# Designing a minibinder against FlgC

The starting design is a 93-residue minibinder that lays two helices along the helices of its target, the bacterial flagellar basal-body rod protein FlgC.

Target sequence: MANKLTIFDVAGRSMAAQQVRLNTVASNLANASSVSGSPDTVYRPIKPIFETQYHDVMEKTGIATVDVTDISQSKAPPEKRYAPNHPLADKDGYIFAPPIDQNAEMIDMLETSRQYQNNIEVLSTAKTLLLKTLNVGK

Starting design: DKKKKEEKKKKKEKNRKKMIKYLKKLQKLQQKLQKALDKAEKFIKDDDDDDDDEDEEEIIEKIADKMEYYLEELQKNLKKLLKAMKKIEKSDE

Backbone model:
């Protein structure tokens, strides 16, 4: 009984954390082309801050969970680009772009998607165990 | 060719919009799944005082059905997200 409750809670928290991770990747990708005429107003990429939690479920299944504790903004400097014909260019002809590595964001999304799928499988098993406890062999 | 470059740019933007669409669907589905998980946890924790309530078994079966539905929808939309991402990667080649 206690292990079933732990599995639901562990997998549910992990799914929620992976959803936040997917959301931050989506925000960064959606704003990757958003340029500004000032470095102070350019979009800054975001990342979730995670805390890894260990449970007895991890000892039995090898699955660890993470909780999102905060969202942080990157302190990396904006990319300065020479584009004098751009409507947002400053008087020296420069625009400022978010410091986003789109390949790294896509790799992060693929890794997050794998963890999401693992949690789907864990929860499918937990559903089956819940039904077996209720004798729902109906 | 300028026309080919314009077509690749349009295709890349279409797939980027699909990626965002499926991410939003995943967020909604995850939220609904979490509500079902919270209900299941409450029944397990509060169950000792309500022995012999036959409606509890029916309620748990409904929660399990919702879990199955949302888990299937999550898996489907995750596959669509990954497909859109692969098409974006191909457009850069």
């Amino acid at each position: 009984m206690a292990n079933k409750l732990t599995i639901f809670d562990v997998a549910g928290r992990s799914m929620a954390a992976q959803q936040v991770r997917l959301n931050t990747v989506a925000s960064n990708l959606a704003n990757a082309s958003s340029v500004s005429g000032s470095p102070d107003t350019v979009y800054r990429p975001i990342k979730p801050i995670f805390e890894t939690q260990y449970h007895d479920v991890m000892e039995k299944t090898g699955i660890a969970t993470v909780d999102v504790t905060d969202i942080s903004q990157s302190k990396a400097p904006p990319e300065k680009r020479y584009a004098p014909n751009h409507p947002l260019a400053d008087k020296d002809g420069y625009i400022f772009a978010p410091p986003i590595d789109q390949n790294a964001e896509m790799i992060d999304m693929l890794e997050t998607s794998r963890q999401y799928q693992n949690n789907i499988e864990v929860l499918s098993t937990a559903k089956t165990l819940l039904l077996k406890t209720l004798n729902v062999g109906k | 060719d300028k026309k080919k470059k314009e077509e690749k740019k349009k295709k890349k933007e279409k797939n980027r919009k699909k990626m965002i669409k499926y991410l939003k669907k995943l967020q909604k589905l995850q939220q609904k799944l979490q509500k079902a998980l919270d209900k299941a946890e409450k029944f397990i924790k509060d169950d000792d005082d309500d022995d012999d309530d036959e409606d509890e078994e029916e309620i748990i079966e409904k929660i399990a059905d919702k879990m199955e539905y949302y888990l299937e929808e999550l898996q489907k939309n995750l596959k669509k997200l990954l497909k859109a991402m692969k098409k974006i990667e191909k457009s850069d080649e």

Target residues are always labelled as such, and all others belong to the binder. On the binder's first helix, Met19 rests against target Leu29 and Met109, Gln27 against target Gln19, Leu33 against target Met15, and Ile44 against target Phe8. The second helix runs back alongside, placing Ala64 on target Leu131, Leu71 on target Ile120 and Leu123, and Met85 on target Met106, Met109 and Leu110. Its glutamates form salt bridges with target Lys127 and Lys138.

All structures and binding effects here come from computation, not measurement. Each round edits the parent sequence, meaning the best design so far.

1. Q: Relative to the parent sequence, should Glu57→Ile with Ala64→Leu raise or lower binding? A: Neither; predicted binding is about the same, and the parent stays. Ala64 reaches only target Leu131, whereas leucine also reaches target Lys127 and Leu130. Meanwhile, position 57 gives up its salt bridge to target Lys138. A gain and a loss may be cancelling.

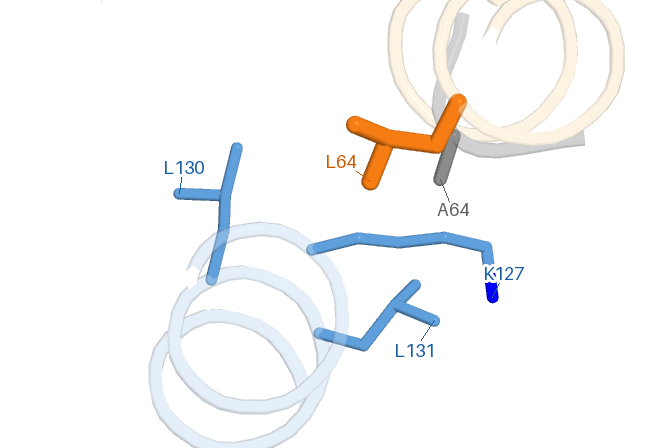
Ala64→Leu, with the old side chain gray, the new one orange, and target Lys127, Leu130 and Leu131 blue. Dashes in these pictures mark polar contacts in a single prediction; the text follows the consensus of the predictions, so the two can differ.

2. Q: Is the variant with Gln30→Glu, Ala64→Val and Met85→Ser worse at binding than the parent sequence? A: Yes, it is predicted to be worse and is dropped. No reliable bound structure emerges, so we reason from the old contacts. Serine may be too small and polar for Met85's greasy patch, and glutamate brings charge beside target Met15 and Ala16, but no edit can be singled out.

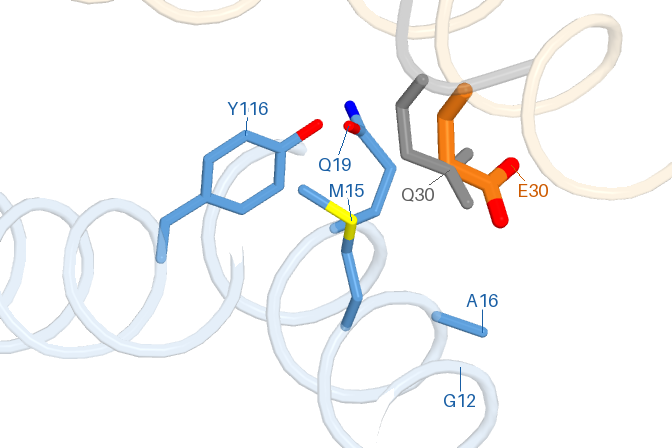
Gln30→Glu beside target Met15, Ala16, Gln19 and Tyr116.

3. Q: In the model, do Arg16→Tyr, Leu71→Ile and Leu74→Met tighten or loosen the complex? A: They loosen the modelled complex greatly, and the parent stays. The binder's placement becomes uncertain. In the parent, Arg16 grazes target Leu29, while the two leucines cover target Tyr116, Ile120 and Leu123. Their replacements are still hydrophobic, so shape may matter here, though the new tyrosine could also be responsible.

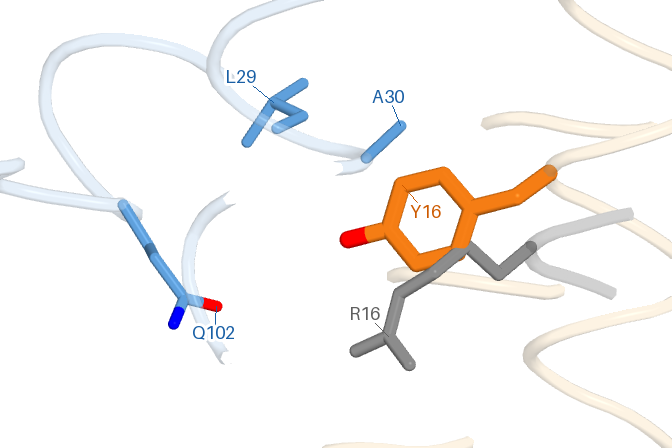
Arg16→Tyr beside target Leu29, Ala30 and Gln102.

4. Q: Frankly, are Gln27→His, Ala64→Tyr and Leu74→Tyr bad news for binding? A: Yes, predicted binding suffers, and none is kept. Three rings arrive where the parent meets target Gln19, Leu131 and Tyr116. Crowding is plausible, but without a trustworthy structure we cannot say where.

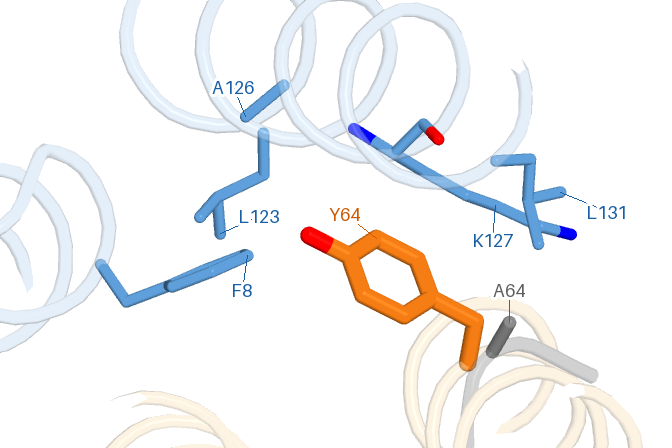
Ala64→Tyr beside target Phe8, Lys127 and Leu131.

5. Q: Which direction does binding move with Leu81→Ile? A: Upward, by prediction, so Ile81 joins the parent sequence. Leucine brushes target Met109 and Ser113, and isoleucine brushes only the former. Elsewhere, Leu26 gains target Tyr116 and Leu82 loses target Ser113. These small shifts do not clearly explain the improvement; branching nearer the backbone may subtly reseat the helices.

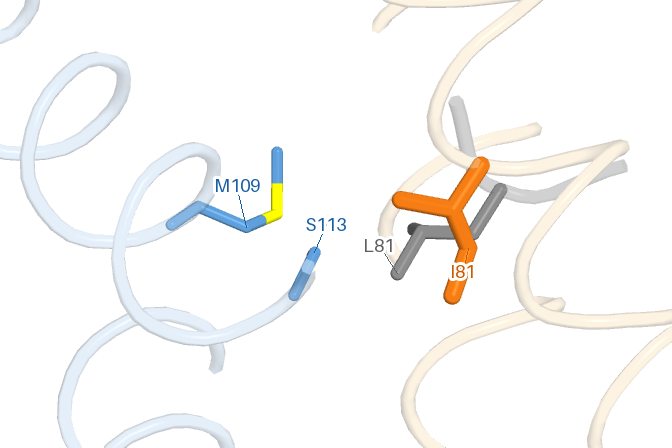
Leu81→Ile beside target Met109 and Ser113.

6. Q: Would we expect Leu74→Met to raise or lower binding? A: Lower it, most likely, so leucine stays. Methionine keeps the contact with target Tyr116 and adds target Met15, so the contacts alone do not account for the loss. Perhaps its more flexible chain costs more to hold still.

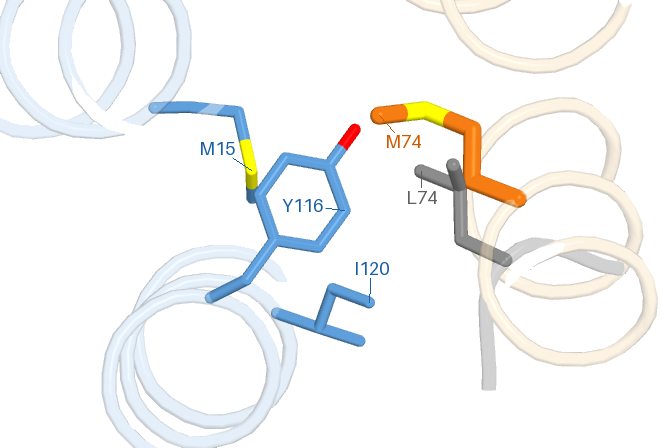
Leu74→Met beside target Met15, Tyr116 and Ile120.

7. Q: Does the variant with Glu41→Ser and Leu78→Pro bind worse than the parent sequence? A: Yes, the prediction is worse, and both edits are dropped. Serine replaces a like-charge encounter with target Asp9 by hydrogen bonds to target Thr6 and Asp9, which looks helpful. Proline, however, trades Leu78's packing against target Ser113 and Gln117 for target Tyr116. It also cannot donate a helical backbone hydrogen bond, which may outweigh anything serine offers.

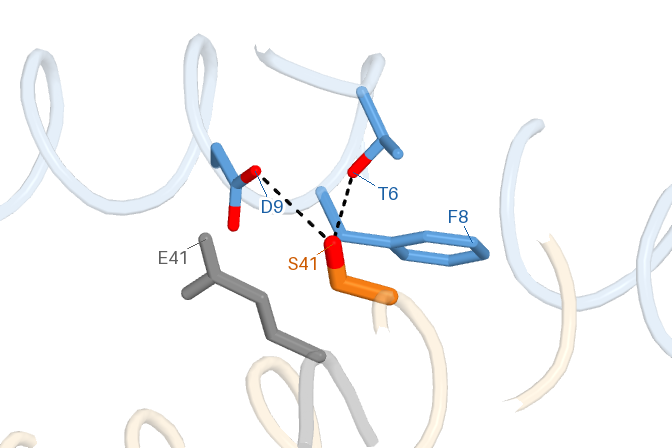
Glu41→Ser beside target Thr6, Phe8 and Asp9.

8. Q: Do Met67→Tyr, Leu71→Ile and Met85→Val tighten or loosen the modelled complex? A: They loosen it sharply in the model, and the parent stays. No dependable arrangement is found. The original residues span the hydrophobic face, from target Phe8 through target Ile120 to target Met106. Adding bulk at one end while shortening the reach at the other may spoil that fit.

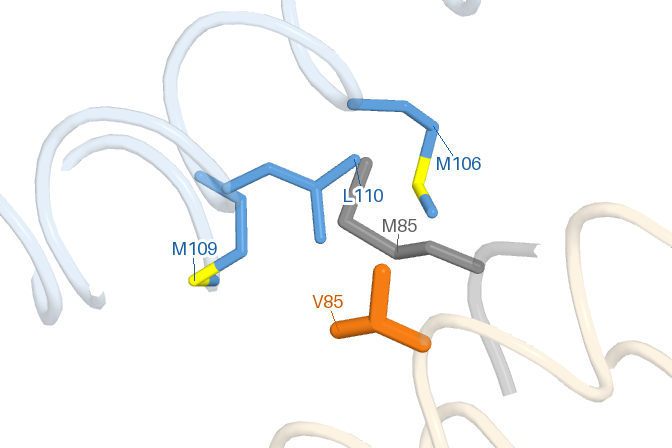
Met85→Val beside target Met106, Met109 and Leu110.

9. Q: Is Met67→Ile bad news for binding? A: Yes, computed binding suffers, so methionine stays. Met67 touches target Phe8 and Lys127, but isoleucine keeps only the lysine. Losing the aromatic ring probably costs more than is recovered by Ile44 meeting target Leu130 and Leu71 meeting target Ser124.

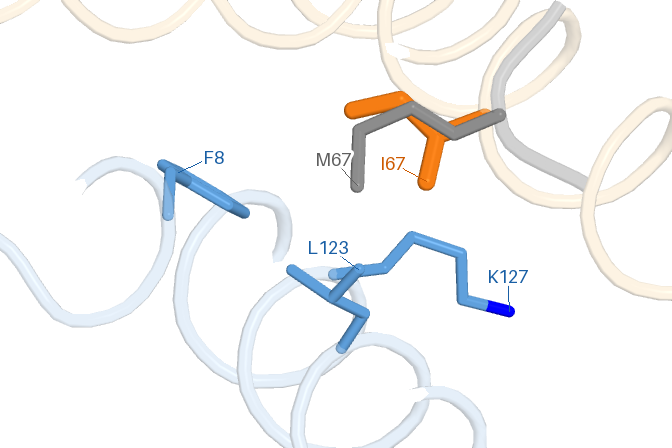
Met67→Ile beside target Phe8, Leu123 and Lys127.

10. Q: Which way does binding move with Ile20→Val, Asp48→Ala and Gln75→Lys? A: Nowhere much; the prediction stays flat and the parent stands. Valine loses Ile20's contact with target Ala30, while lysine settles against target Ile120, which glutamine only skims. Loop position 48 has no lasting partner either way. The small packing changes may offset each other.

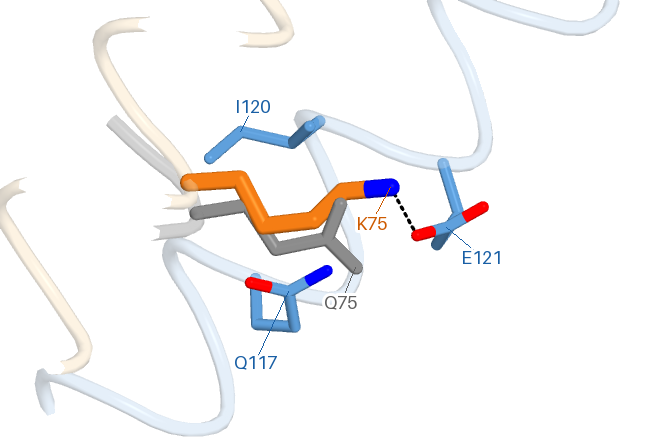
Gln75→Lys beside target Gln117, Ile120 and Glu121.

11. Q: Should Met19→Leu, Gln27→Ser and Gln34→Ile raise or lower binding? A: Lower it, most likely, and by a lot, so all are discarded. The model cannot place this variant with confidence. In the parent, Met19 lies against target Met106 and Met109, Gln27 against target Gln19, and Gln34 just reaches target Gly12. Shorter side chains at 19 and 27 may leave gaps, though the three effects cannot be separated.

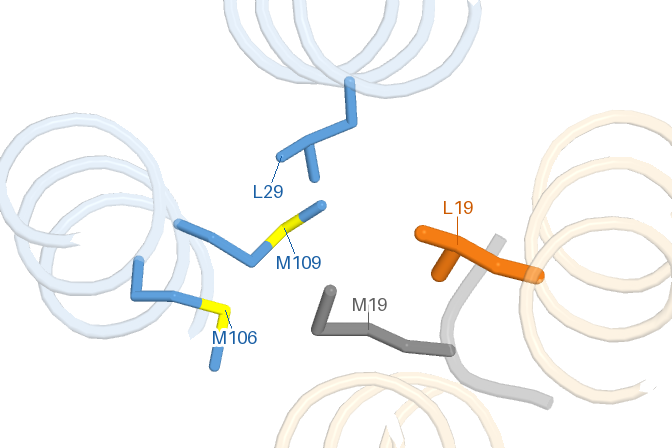
Met19→Leu beside target Leu29, Met106 and Met109.

12. Q: Is the Asp47→Phe variant worse at binding than the parent sequence? A: No, they are predicted to be comparable, and the parent stays. Neither side chain makes lasting contact with the target from this loop position. A hydrophobic ring presumably earns nothing without a surface to cover.

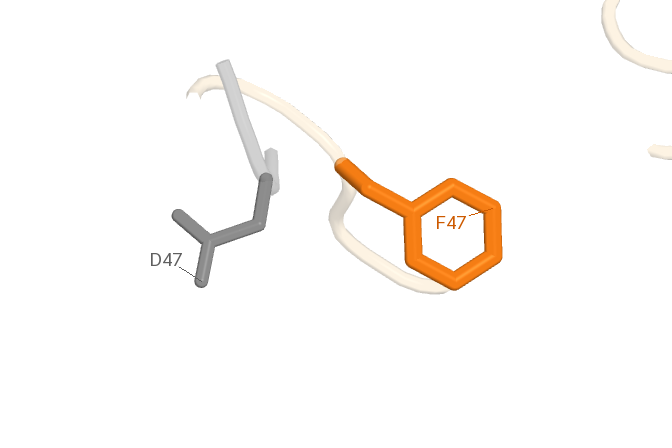
Asp47→Phe, with no target residue near enough to draw.

13. Q: Do Leu33→Pro and Glu61→Asn tighten or loosen the complex? A: They loosen the computed complex severely, and neither is kept. In the parent, Leu33 covers target Met15 and Glu61 leans on target Leu134; the variant has no credible bound structure. A proline disrupting the first helix is the natural suspect, although it is not tested alone.

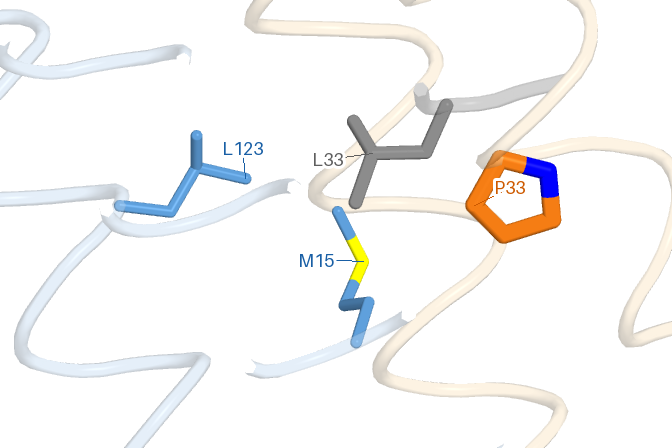
Leu33→Pro beside target Met15 and Leu123.

14. Q: Does Ala40→Leu spell trouble for binding? A: No, the predicted effect is neutral, and the parent stays. Leucine keeps alanine's contact with target Phe8 and extends to target Leu130, while Leu37 also picks up target Phe8. There seems to be room for the larger side chain, but the added packing brings no clear benefit.

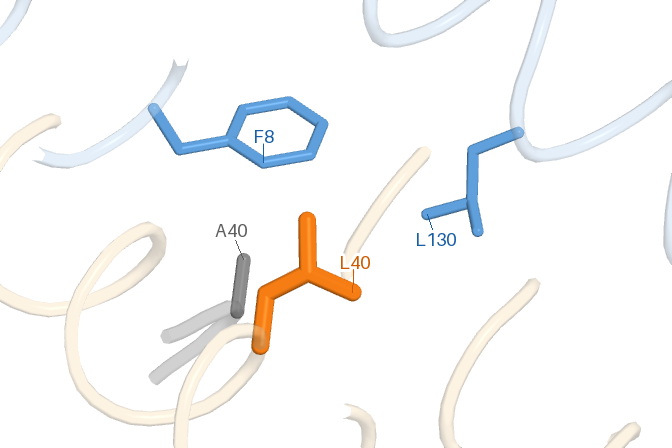
Ala40→Leu beside target Phe8 and Leu130.

15. Q: Which direction does binding move with Ala40→Leu and Ala64→Leu together? A: Upward, in the model, and both enter the parent sequence. Each leucine keeps its alanine's partner and adds target Leu130, so the two helices converge on one hydrophobic residue. Leu64 also reaches target Lys127, while Ile60 lets go of target Leu130 and Met67 of target Lys127. Since Leu40 alone is neutral, adding Leu64 makes the difference. Whether it needs Leu40 remains open, because round 1 pairs it with a lost salt bridge.

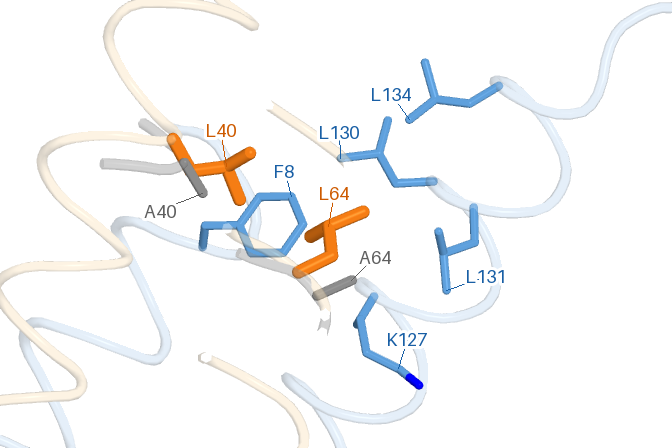
Ala64→Leu and Ala40→Leu beside target Phe8, Lys127, Leu130 and Leu131.

16. Q: Would Leu23→Ala, Gln27→Asn and Gln30→Asn be expected to raise or lower binding? A: Raise it, most likely, and all three are carried forward. Position 23 gives up packing against target Leu22, Ala26 and Met109 and gains a backbone hydrogen bond to target Gln19. Where the glutamines simply rest against the target, both asparagines form hydrogen bonds. Asn27 bonds to target Asn23 and makes a backbone bond with target Gln19, while Asn30 bonds to target Tyr116 and the backbone of target Met15. Smaller side chains may let this stretch nestle against the polar groups, but the credit belongs to the set.

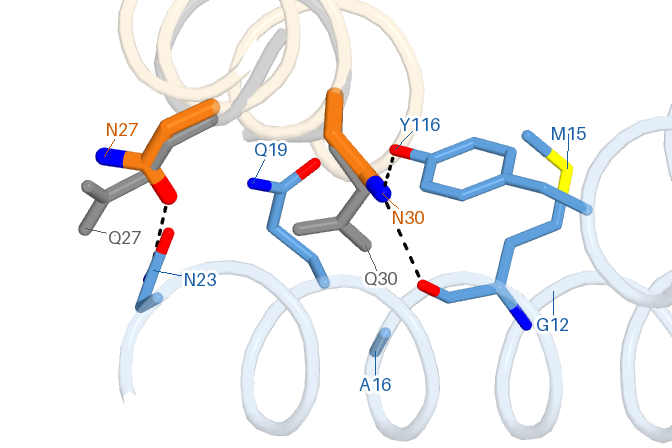
Gln30→Asn and Gln27→Asn beside target Met15, Gln19, Asn23 and Tyr116.

17. Q: Is the Gln75→Lys variant worse at binding than the parent sequence? A: No, they are computed to be comparable, so glutamine stays. Lysine turns a glancing contact into packing against target Ile120 and adds a salt bridge to target Glu121. Such a bridge may be worth little if exposed to water, and Ile44's loss of target Phe8 could offset it.

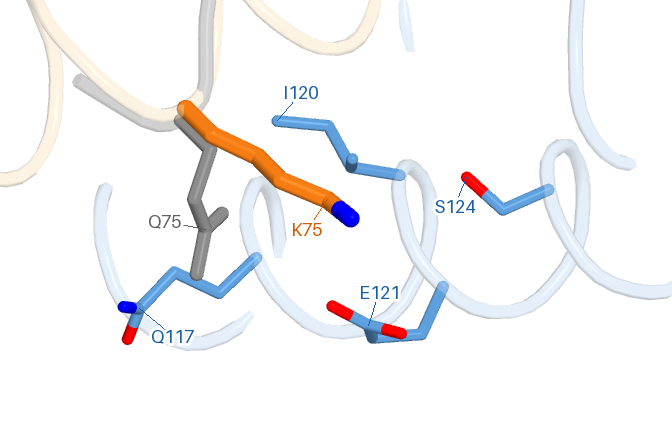
Gln75→Lys beside target Gln117, Ile120, Glu121 and Ser124.

18. Q: Do Met19→Asp, Leu37→Trp and Glu57→Thr tighten or loosen the complex? A: They loosen the modelled complex drastically and are dropped. With no convincing structure, we can only infer why. Aspartate puts a charge where Met19 meets target Met106 and Met109, tryptophan may overfill Leu37's place by target Phe8 and Leu123, and threonine may fall short of target Leu134.

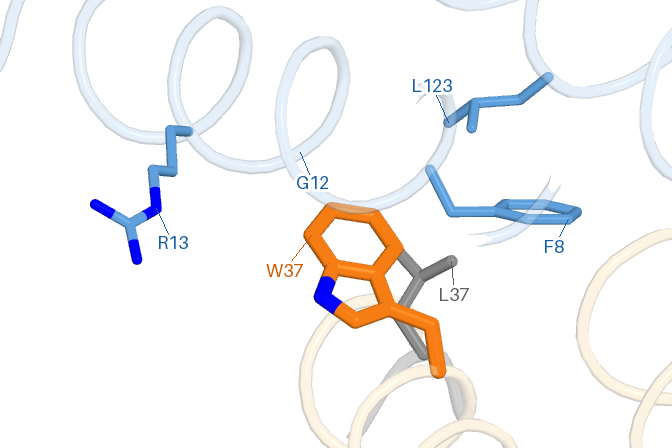
Leu37→Trp beside target Phe8, Gly12, Arg13 and Leu123.

19. Q: Is Leu26→Tyr bad news for binding? A: Yes, predicted binding suffers badly, and leucine stays. Tyrosine presses against target Gln19, Leu22 and Tyr116, which leucine only grazes. Yet Met19 loses target Met106, Ile20 loses target Ala26, and Ala23 loses its backbone hydrogen bond to target Gln19. The ring probably acts as a wedge, making its own contacts at its neighbours' expense.

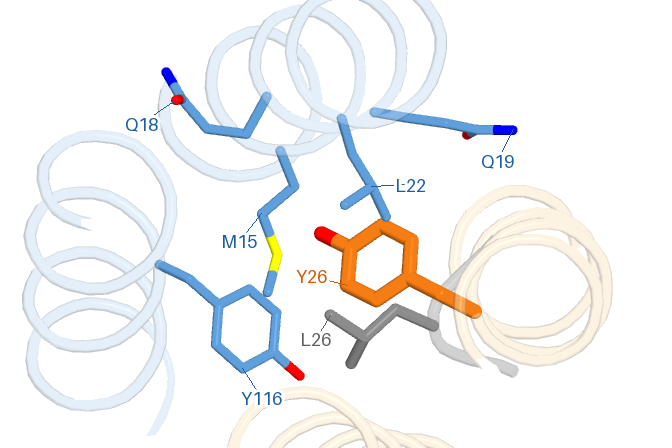
Leu26→Tyr beside target Gln19, Leu22 and Tyr116.

The best design overall comes from round 16 and carries Leu23→Ala, Gln27→Asn, Gln30→Asn, Ala40→Leu, Ala64→Leu and Leu81→Ile. It is predicted to bind far better than the starting design, and its interface is modelled with confidence.

Final design: DKKKKEEKKKKKEKNRKKMIKYAKKLNKLNQKLQKALDKLEKFIKDDDDDDDDEDEEEIIEKILDKMEYYLEELQKNLKKILKAMKKIEKSDE

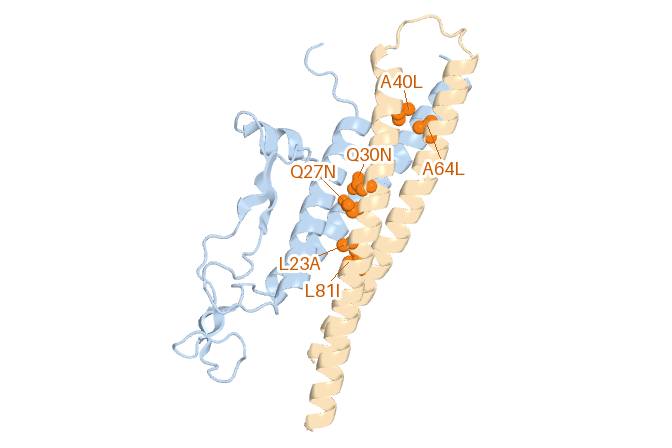
The whole final complex, with the target pale blue, the binder pale orange, and side chains that differ from the start as orange spheres.

So what does FlgC want from a binder? The predictions favor a long hydrophobic seam with a polar patch partway along. At one end, Leu37, Leu40, Leu64 and Met67 cover target Phe8, Leu123, Leu130 and Leu131, with methionine preferred over isoleucine at 67. At the other, Met19, Ile81 and Met85 gather around target Met106 and Met109. Between them, leucines at 71, 74 and 78 follow the helix bearing target Tyr116 and Ile120, with leucine preferred over methionine at 74. Facing target Gln19 and Asn23, the favored combination is compact and hydrogen bonding: alanine at 23 with asparagines at 27 and 30.

The predictions offer little reward for a hydrophobic ring at loop position 47 or an extra salt bridge from 75. They argue strongly against tyrosine's bulk at 26. Less certainly, because those edits come in groups, they also argue against prolines within the helices, oversized rings along the seam, and short or charged replacements for the methionines at 19 and 85.